The starting design was a 63-residue minibinder with two helices, and it had no well-defined position on its target, a MarR family transcriptional regulator for hemolysin from an unclassified Aminobacter. All structures and binding effects described here are computed predictions, not experimental measurements.

Target sequence: MHDMSSIVKSLDRHFGATGRDRLGRLFGGVLRRWRRHVDEVFREEGFTEGTRAPLILLYDLDEPVRQKHLADELGLDPTALVRVIGVLSRRGLVECIADPADRRGKLISLTQAGRECAQRLIGQIVEIERRLFSDVTDDELAVVRTVFAKVMARLASG

Starting design: MSEEAKSYLKRAESYQKAYEKRLEREAREDGGGERRRRREELSSWFFFEFMFALLMAIVLASS

The predicted pose of the binder on its target:
């Protein structure tokens, strides 16, 4: 079992006394470990970030959705979404039908199996987050949200 | 910034909007039960995906 003090000291050796030095490397290290943990949980289910996100968003929307709208909501290129929807459809998790109001478009909805799968995935992710953040106070989490909002604004503005 | 970094930033923005929409729905809805608990779990999931996408954008923009 790793001591938190030992982990912090290791990070300080690599990233400087204030923690501002090489912040991209710090975030990269955290991201890789976090992703590895999540990927291990979902490996037996055969889901990646790209395939589970559409499934979960369709569950949240709880109605047939235009394919273009789903792509926009996910921030995905429409071609990439078509491929992902094909994978989910072959697994029996979603259905695609022609949009009666626009013959160029498609409506996508969950099957019952897709709904049940989405519920299970949501529960697993929430439990992972609860455990990962168990030692993080609400005040600390609020600070993290503020920091990420600031960084996001800078990246968006160029 | 690379096209890959821009893609992750766009995804982060979309997840943030989804998270905010879920929080707004939760604040307006009355009552409890399994449906309410599932909606709260959804907002947590959207925040999780937002953090992932933003971290990816930061890492790619830093390289």
């Amino acid at each position: 079992m790793h001591d938190m003090s030992s982990i912090v000291k290791s990070l300080d050796r690599h990233f400087g006394a204030t923690g501002r030095d090489r912040l991209g490397r710090l975030f990269g290290g955290v991201l890789r470990r976090w992703r590895r943990h999540v990927d291990e949980v979902f490996r037996e289910e055969g889901f990646t970030e790209g395939t589970r996100a559409p499934l979960i968003l369709l569950y949240d929307l709880d109605e047939p959705v235009r394919q273009k709208h789903l792509a926009d909501e996910l921030g995905l290129d429409p071609t990439a979404l078509v491929r992902v929807i094909g994978v989910l459809s072959r697994r029996g998790l979603v259905e695609c039908i022609a949009d009666p109001a626009d013959r160029r478009g498609k409506l996508i909805s969950l099957t019952q199996a897709g709904r049940e799968c989405a519920q299970r995935l949501i529960g697993q992710i929430v439990e992972i987050e609860r455990r990962l953040f168990s030692d993080v106070t609400d005040d600390e989490l609020a600070v993290v949200r503020t920091v990420f909002a600031k960084v996001m604004a800078r990246l968006a503005s160029g | 910034m690379s096209e890959e970094a821009k893609s992750y930033l766009k995804r982060a923005e979309s997840y943030q909007k989804a998270y905010e929409k879920r929080l707004e729905r939760e604040a307006r809805e009355d009552g409890g039960g399994e449906r309410r608990r599932r909606r709260e779990e959804l907002s947590s999931w959207f925040f999780f995906e937002f953090m992932f996408a933003l971290l990816m954008a930061i890492v790619l923009a830093s390289s």

Each variant was built on the template, the best design up to that point, and compared with it. Substitutions always refer to the binder.

The first variant combined E41R, W45F and F52K in the second helix, and predicted binding was stronger. The binder now had a defined pose. Its Lys52 lay against target Leu31 and Trp34 and formed a salt bridge with Glu129, a pairing suited to lysine's long hydrocarbon stem and charged tip. Binder Phe45 packed against target Ile56 and Ile125, while binder Arg41 only grazed the surface nearby. The three shared the credit, and this became the template.

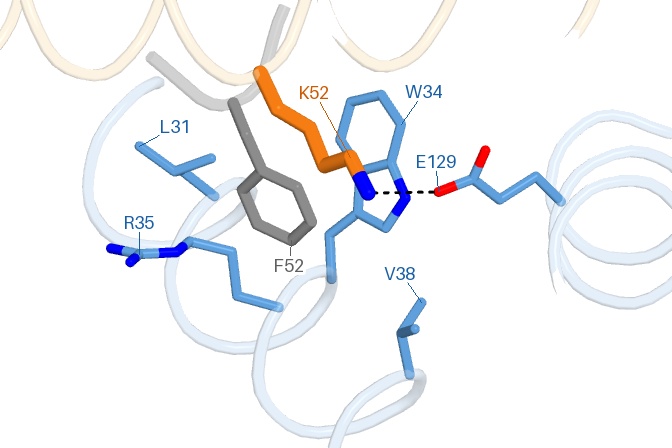
F52K, with the old side chain in gray, the new one in orange, and target residues including Leu31, Trp34 and Glu129 in blue. Each close-up shows one of several predicted models, with close polar atoms joined by dashes; a bond that most other predictions lack is treated as absent in the text.

With I58R, in the second helix, predicted affinity fell sharply. Ile58 had rested on target Phe27 and Val151, and with arginine the binder had no reliable placement. This nonpolar patch probably could not accommodate a charge.

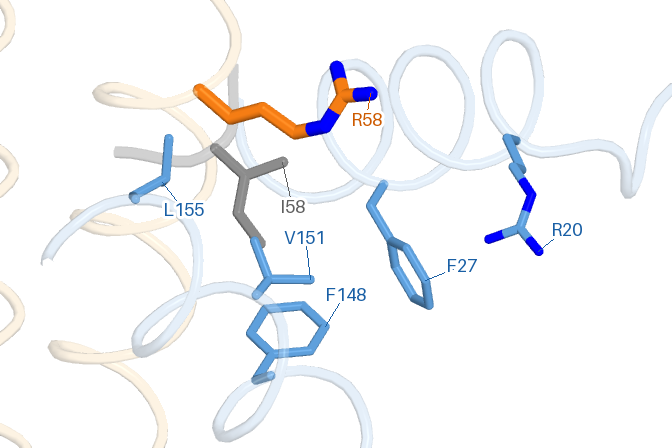
I58R beside target Phe27, Phe148 and Val151.

Pairing K52F with L55M made predicted binding much weaker, and the pose became uncertain. Leu55 had sat among target Phe27, Leu31, Trp34 and Phe148, and methionine kept its nonpolar character. Phenylalanine at 52 could not pair with target Glu129, making it the likelier cause, though neither change was isolated.

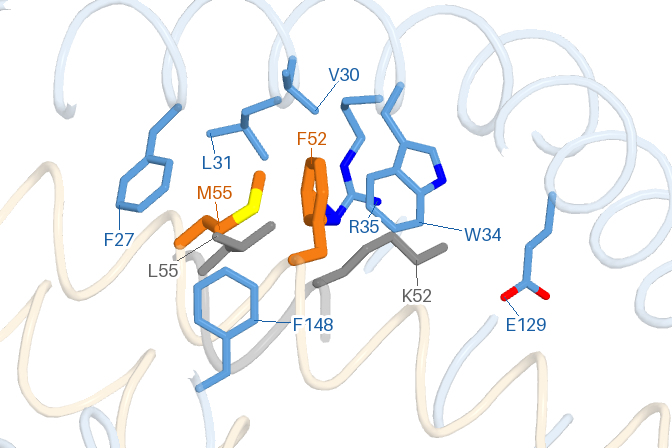
K52F and L55M near target Phe27, Leu31, Trp34 and Glu129.

K52Y lowered predicted affinity. The tyrosine still touched target Leu31 and reached Arg35, but lost lysine's contact with Trp34 and its salt bridge to Glu129. Binder Arg11 gained a salt bridge to target Glu49, yet the result suggested that a positive charge served position 52 better than a ring.

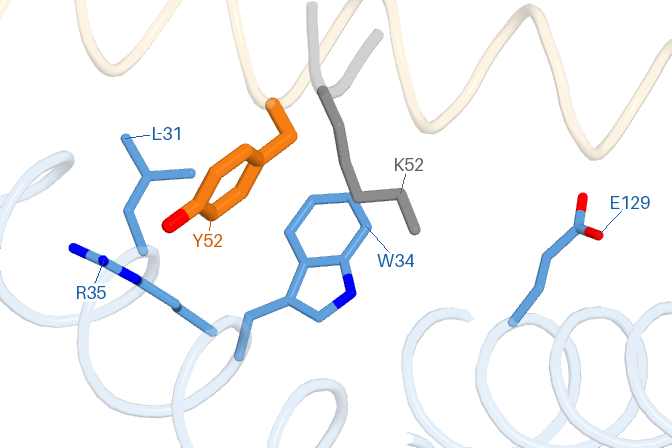
K52Y with target Leu31, Trp34, Arg35 and Glu129.

Predicted binding was far weaker with F48Y and K52F together. Phe48 had packed against target Trp34, Glu129 and Phe133, and the variant had no dependable pose. The added hydroxyl may have fitted poorly, but removing Lys52 again could have been enough.

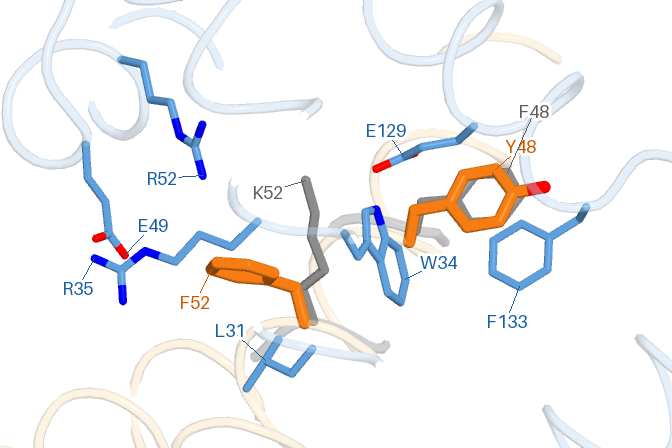
F48Y and K52F among target Leu31, Trp34, Glu129 and Phe133.

K21R, in the first helix, raised predicted affinity. Lysine had made no lasting contact, whereas arginine formed a salt bridge with target Asp60, plausibly helped by its longer reach and its ability to donate paired hydrogen bonds. Binder Phe45 also extended its packing to target Ile122 and Val126. The substitution was carried forward.

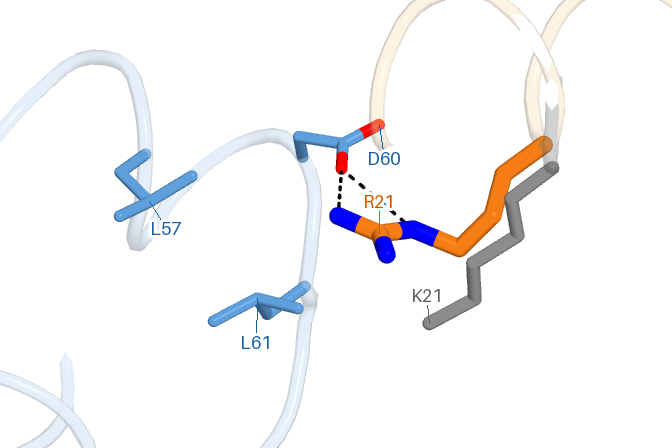
K21R with target Leu57, Asp60 and Leu61.

The combination of L55E and I58K gave much weaker predicted binding. Leu55 had contacted target Phe27, Leu31 and Phe148, and Ile58 had contacted Val151. The defined pose disappeared, presumably because burying charges against these hydrophobic residues would cost them their surrounding water.

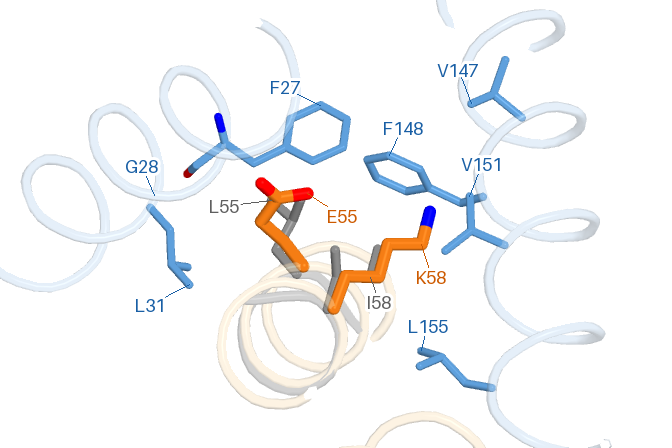
L55E and I58K laid onto the template's pose, near target Phe27, Leu31, Phe148 and Val151.

Predicted affinity fell with S7T and R21V, both in the first helix. Ser7 had hydrogen-bonded to the backbone of target Gly75, which threonine merely brushed, and the short, uncharged valine gave up the salt bridge to Asp60. Binder Ser14 and Lys17 also lost polar contacts with target Glu73. Either substitution could have been responsible.

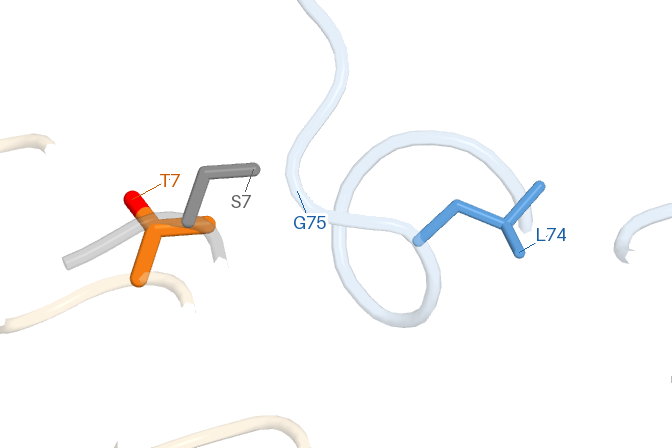
S7T beside target Leu74 and Gly75.

K17R left predicted binding essentially unchanged, and the template stayed. Both residues formed a salt bridge with target Glu73, so either positive side chain seemed adequate at this first-helix position.

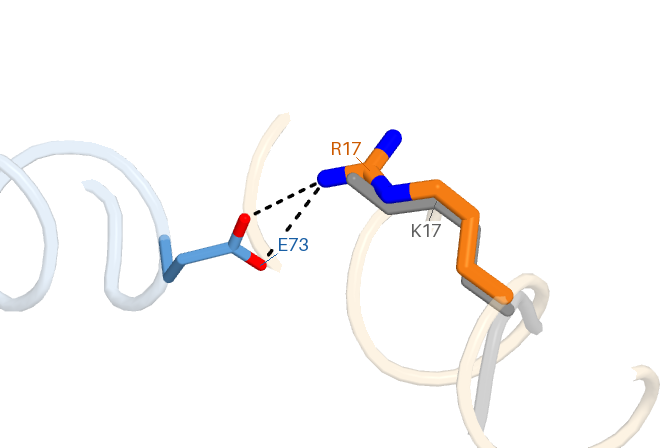
K17R and target Glu73.

When F45L, E49L and L54D were made together, predicted affinity dropped steeply and no clear pose remained. Binder Glu49 had sat near the like-charged target Glu129, so removing it might have relieved repulsion. However, Phe45 had covered target Ile56, Ile122, Ile125 and Val126, and Leu54 had packed against Phe148 and Met152. Shrinking the first and charging the second probably outweighed any relief.

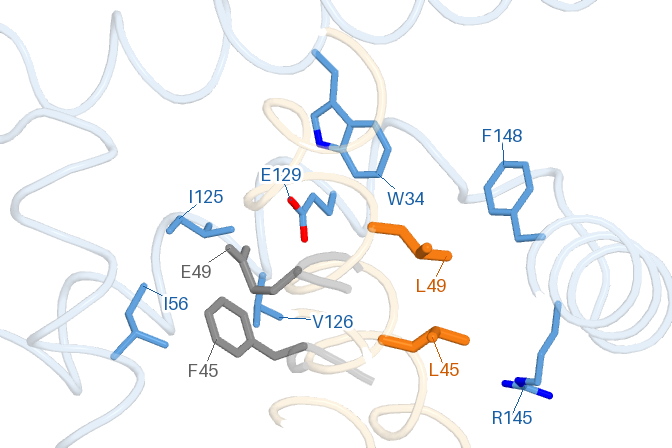
F45L and E49L laid onto the template's pose, with target Ile56, Ile125, Val126 and Glu129.

F45E alone made predicted binding far weaker, leaving the binder without a settled position. A carboxylate replaced the ring that had spanned three target isoleucines and Val126. Those side chains offer no polar partners, which suggested that this patch needed hydrophobic cover.

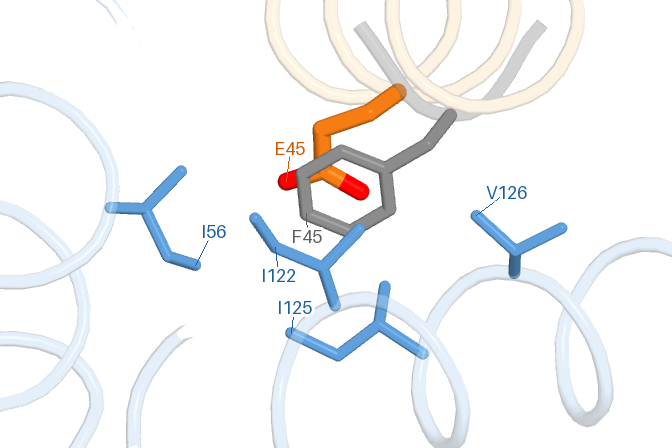
F45E facing target Ile56, Ile122, Ile125 and Val126.

A variant carrying M1F, S7Y and F45W had weaker predicted binding. At the binder's N-terminus, Phe1 packed against target Leu155, which methionine had hardly reached. Binder Tyr7 kept the hydrogen bond to target Gly75 and added packing there and on Leu76. The larger Trp45 gained target Ala53 but lost Ile122 and Val126, and binder Ser14 lost its hydrogen bonds to target Glu73. The added bulk may have shifted the fit, though no single cause was established.

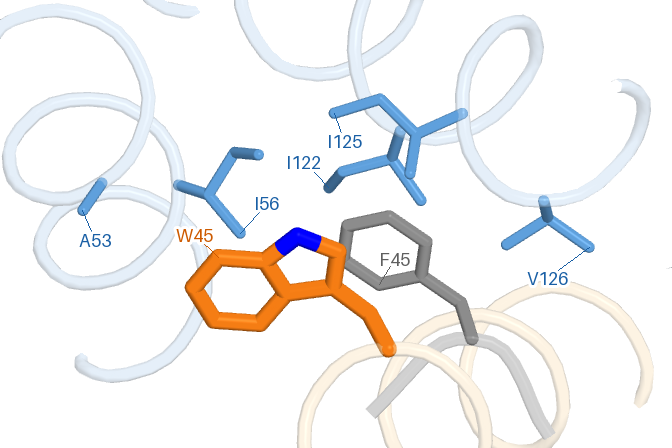
F45W with target Ala53, Ile56, Ile122, Ile125 and Val126.

Y19E with L55Q brought a large fall in predicted affinity, and the pose was lost. Tyr19, in the first helix, had packed against and hydrogen-bonded to target Arg145. Glutamate could in principle pair with that arginine, so the polar glutamine facing target Phe27, Leu31 and Phe148 was the more plausible, though unproven, cause.

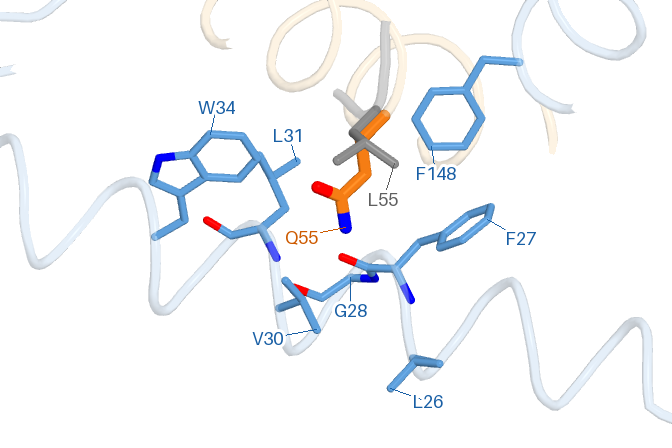
L55Q laid onto the template's pose, among target Phe27, Leu31, Trp34 and Phe148.

After E13I, predicted affinity was about the same, and the substitution was not kept. Isoleucine packed against target Met152, as glutamate had, while binder Tyr19 lost its contacts with target Arg145. A more hydrophobic residue at this first-helix site brought no evident net benefit.

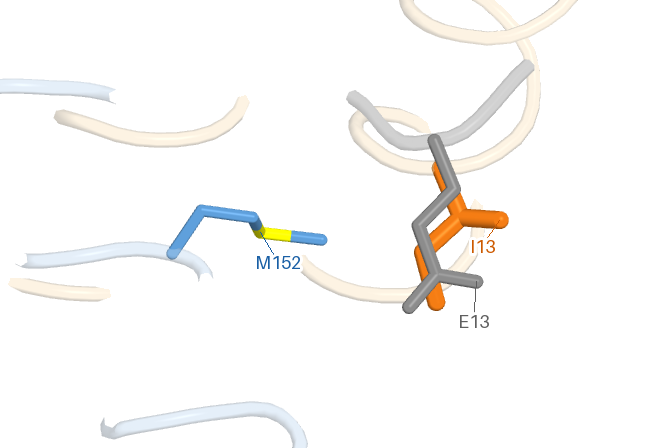
E13I next to target Met152.

Together, A18K, F45L and F46K weakened predicted binding greatly. Ala18 had only skimmed target Asp60, while Phe45 and Phe46 had both packed against Ile56. Although either lysine might have paired with Asp60, no stable pose emerged, probably because both neighboring rings were gone.

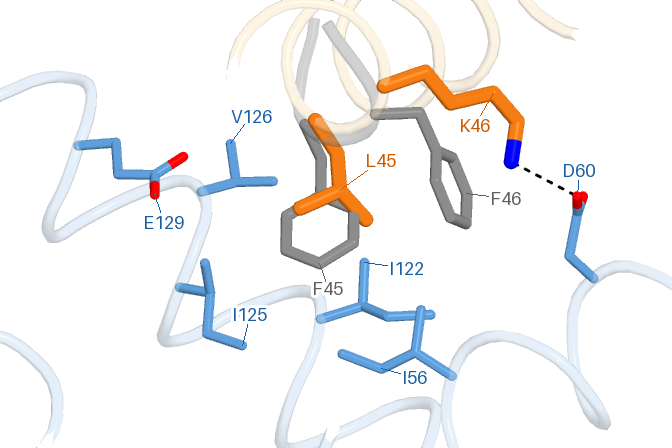
F45L and F46K near target Ile56, Asp60, Ile122 and Ile125.

Predicted affinity fell a long way with M51Q, in the second helix. Methionine had nestled among target Trp34, Phe133 and Phe148. Glutamine made only glancing contact with Trp34, Arg145 and Phe148, and several first-helix contacts disappeared. As the two side chains are similar in size, the amide's polarity was the likely problem in this aromatic pocket.

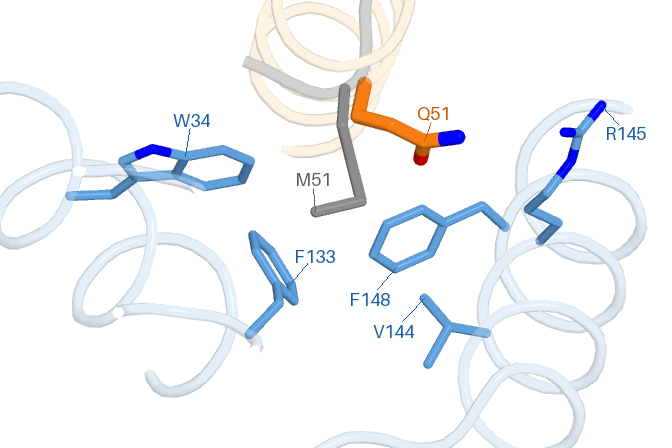
M51Q among target Trp34, Phe133, Arg145 and Phe148.

L42D made predicted binding stronger. Leucine, in the second helix, had packed against target Ile122, whereas aspartate lay against Tyr59 and hydrogen-bonded to it. In the first helix, Ser14 and Ala18 gained packing on target Leu57 and Asp60, respectively, though two hydrogen bonds were lost. A charge probably suited this position because a polar partner was within reach. This variant became the template.

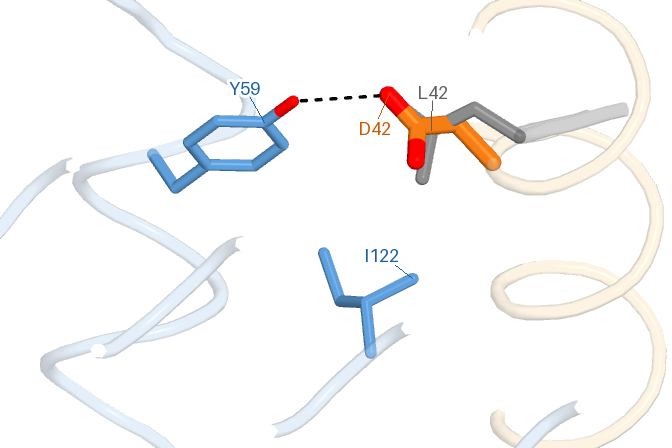
L42D with target Tyr59 and Ile122.

With L55M and A61I, predicted affinity rose, and both were kept. Methionine retained leucine's contacts with target Phe27, Leu31 and Phe148 and added Val30 and Trp34, perhaps through its longer, more flexible chain. Near the binder's C-terminus, Ile61 lightly touched target Leu155, where alanine had made no consistent contact. Neither was tested alone, but the result pointed to K52F as the cause of the earlier drop with L55M.

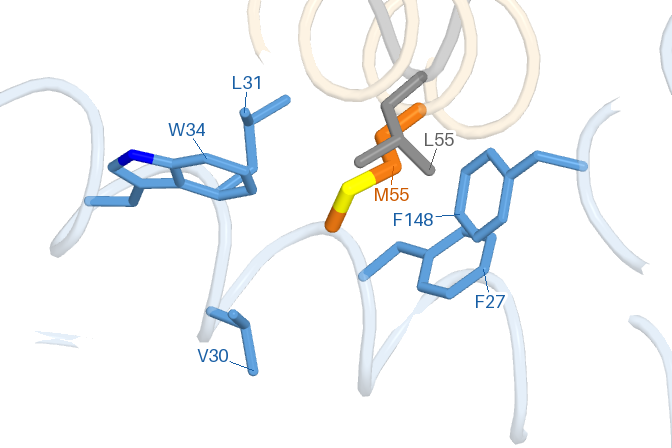
L55M among target Phe27, Val30, Leu31, Trp34 and Phe148.

That variant was the best overall, carrying K21R, E41R, L42D, W45F, F52K, L55M and A61I. It had a well-defined modelled interface and far stronger predicted binding than the start.

Final design: MSEEAKSYLKRAESYQKAYERRLEREAREDGGGERRRRRERDSSFFFFEFMKALMMAIVLISS

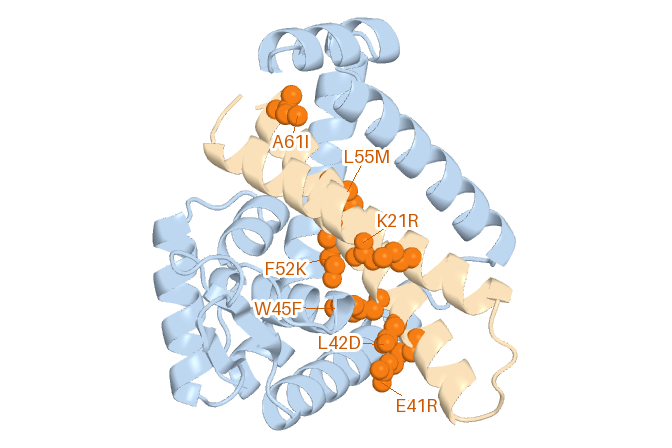
The final complex, with the target in pale blue, the binder in pale orange and side chains that differ from the start as orange spheres.

For this target, the predictions favored a largely hydrophobic face on the binder's second helix. Phe45 covered target Ile56, Ile122, Ile125 and Val126, with Phe46 alongside. Binder Phe48, Met51, Leu54, Met55 and Ile58 lined the nonpolar surface formed by target Phe27, Leu31, Trp34, Phe133, Phe148 and Met152. Polar or charged residues at 45, 51 or 58 were each enough to weaken predicted binding greatly, and such changes at 46, 54 and 55 appeared only in much poorer combinations.

Charges were favored where the target supplied a partner: binder Lys52 with target Glu129, Arg21 with Asp60, and Asp42 with Tyr59. In the first helix, serines at binder positions 7 and 14 hydrogen-bonded to the target's Glu73 to Gly75 stretch, and position 17 accepted lysine or arginine. The predictions argued against an aromatic ring in place of Lys52, and against polar groups buried in the hydrophobic face with nothing to bond to.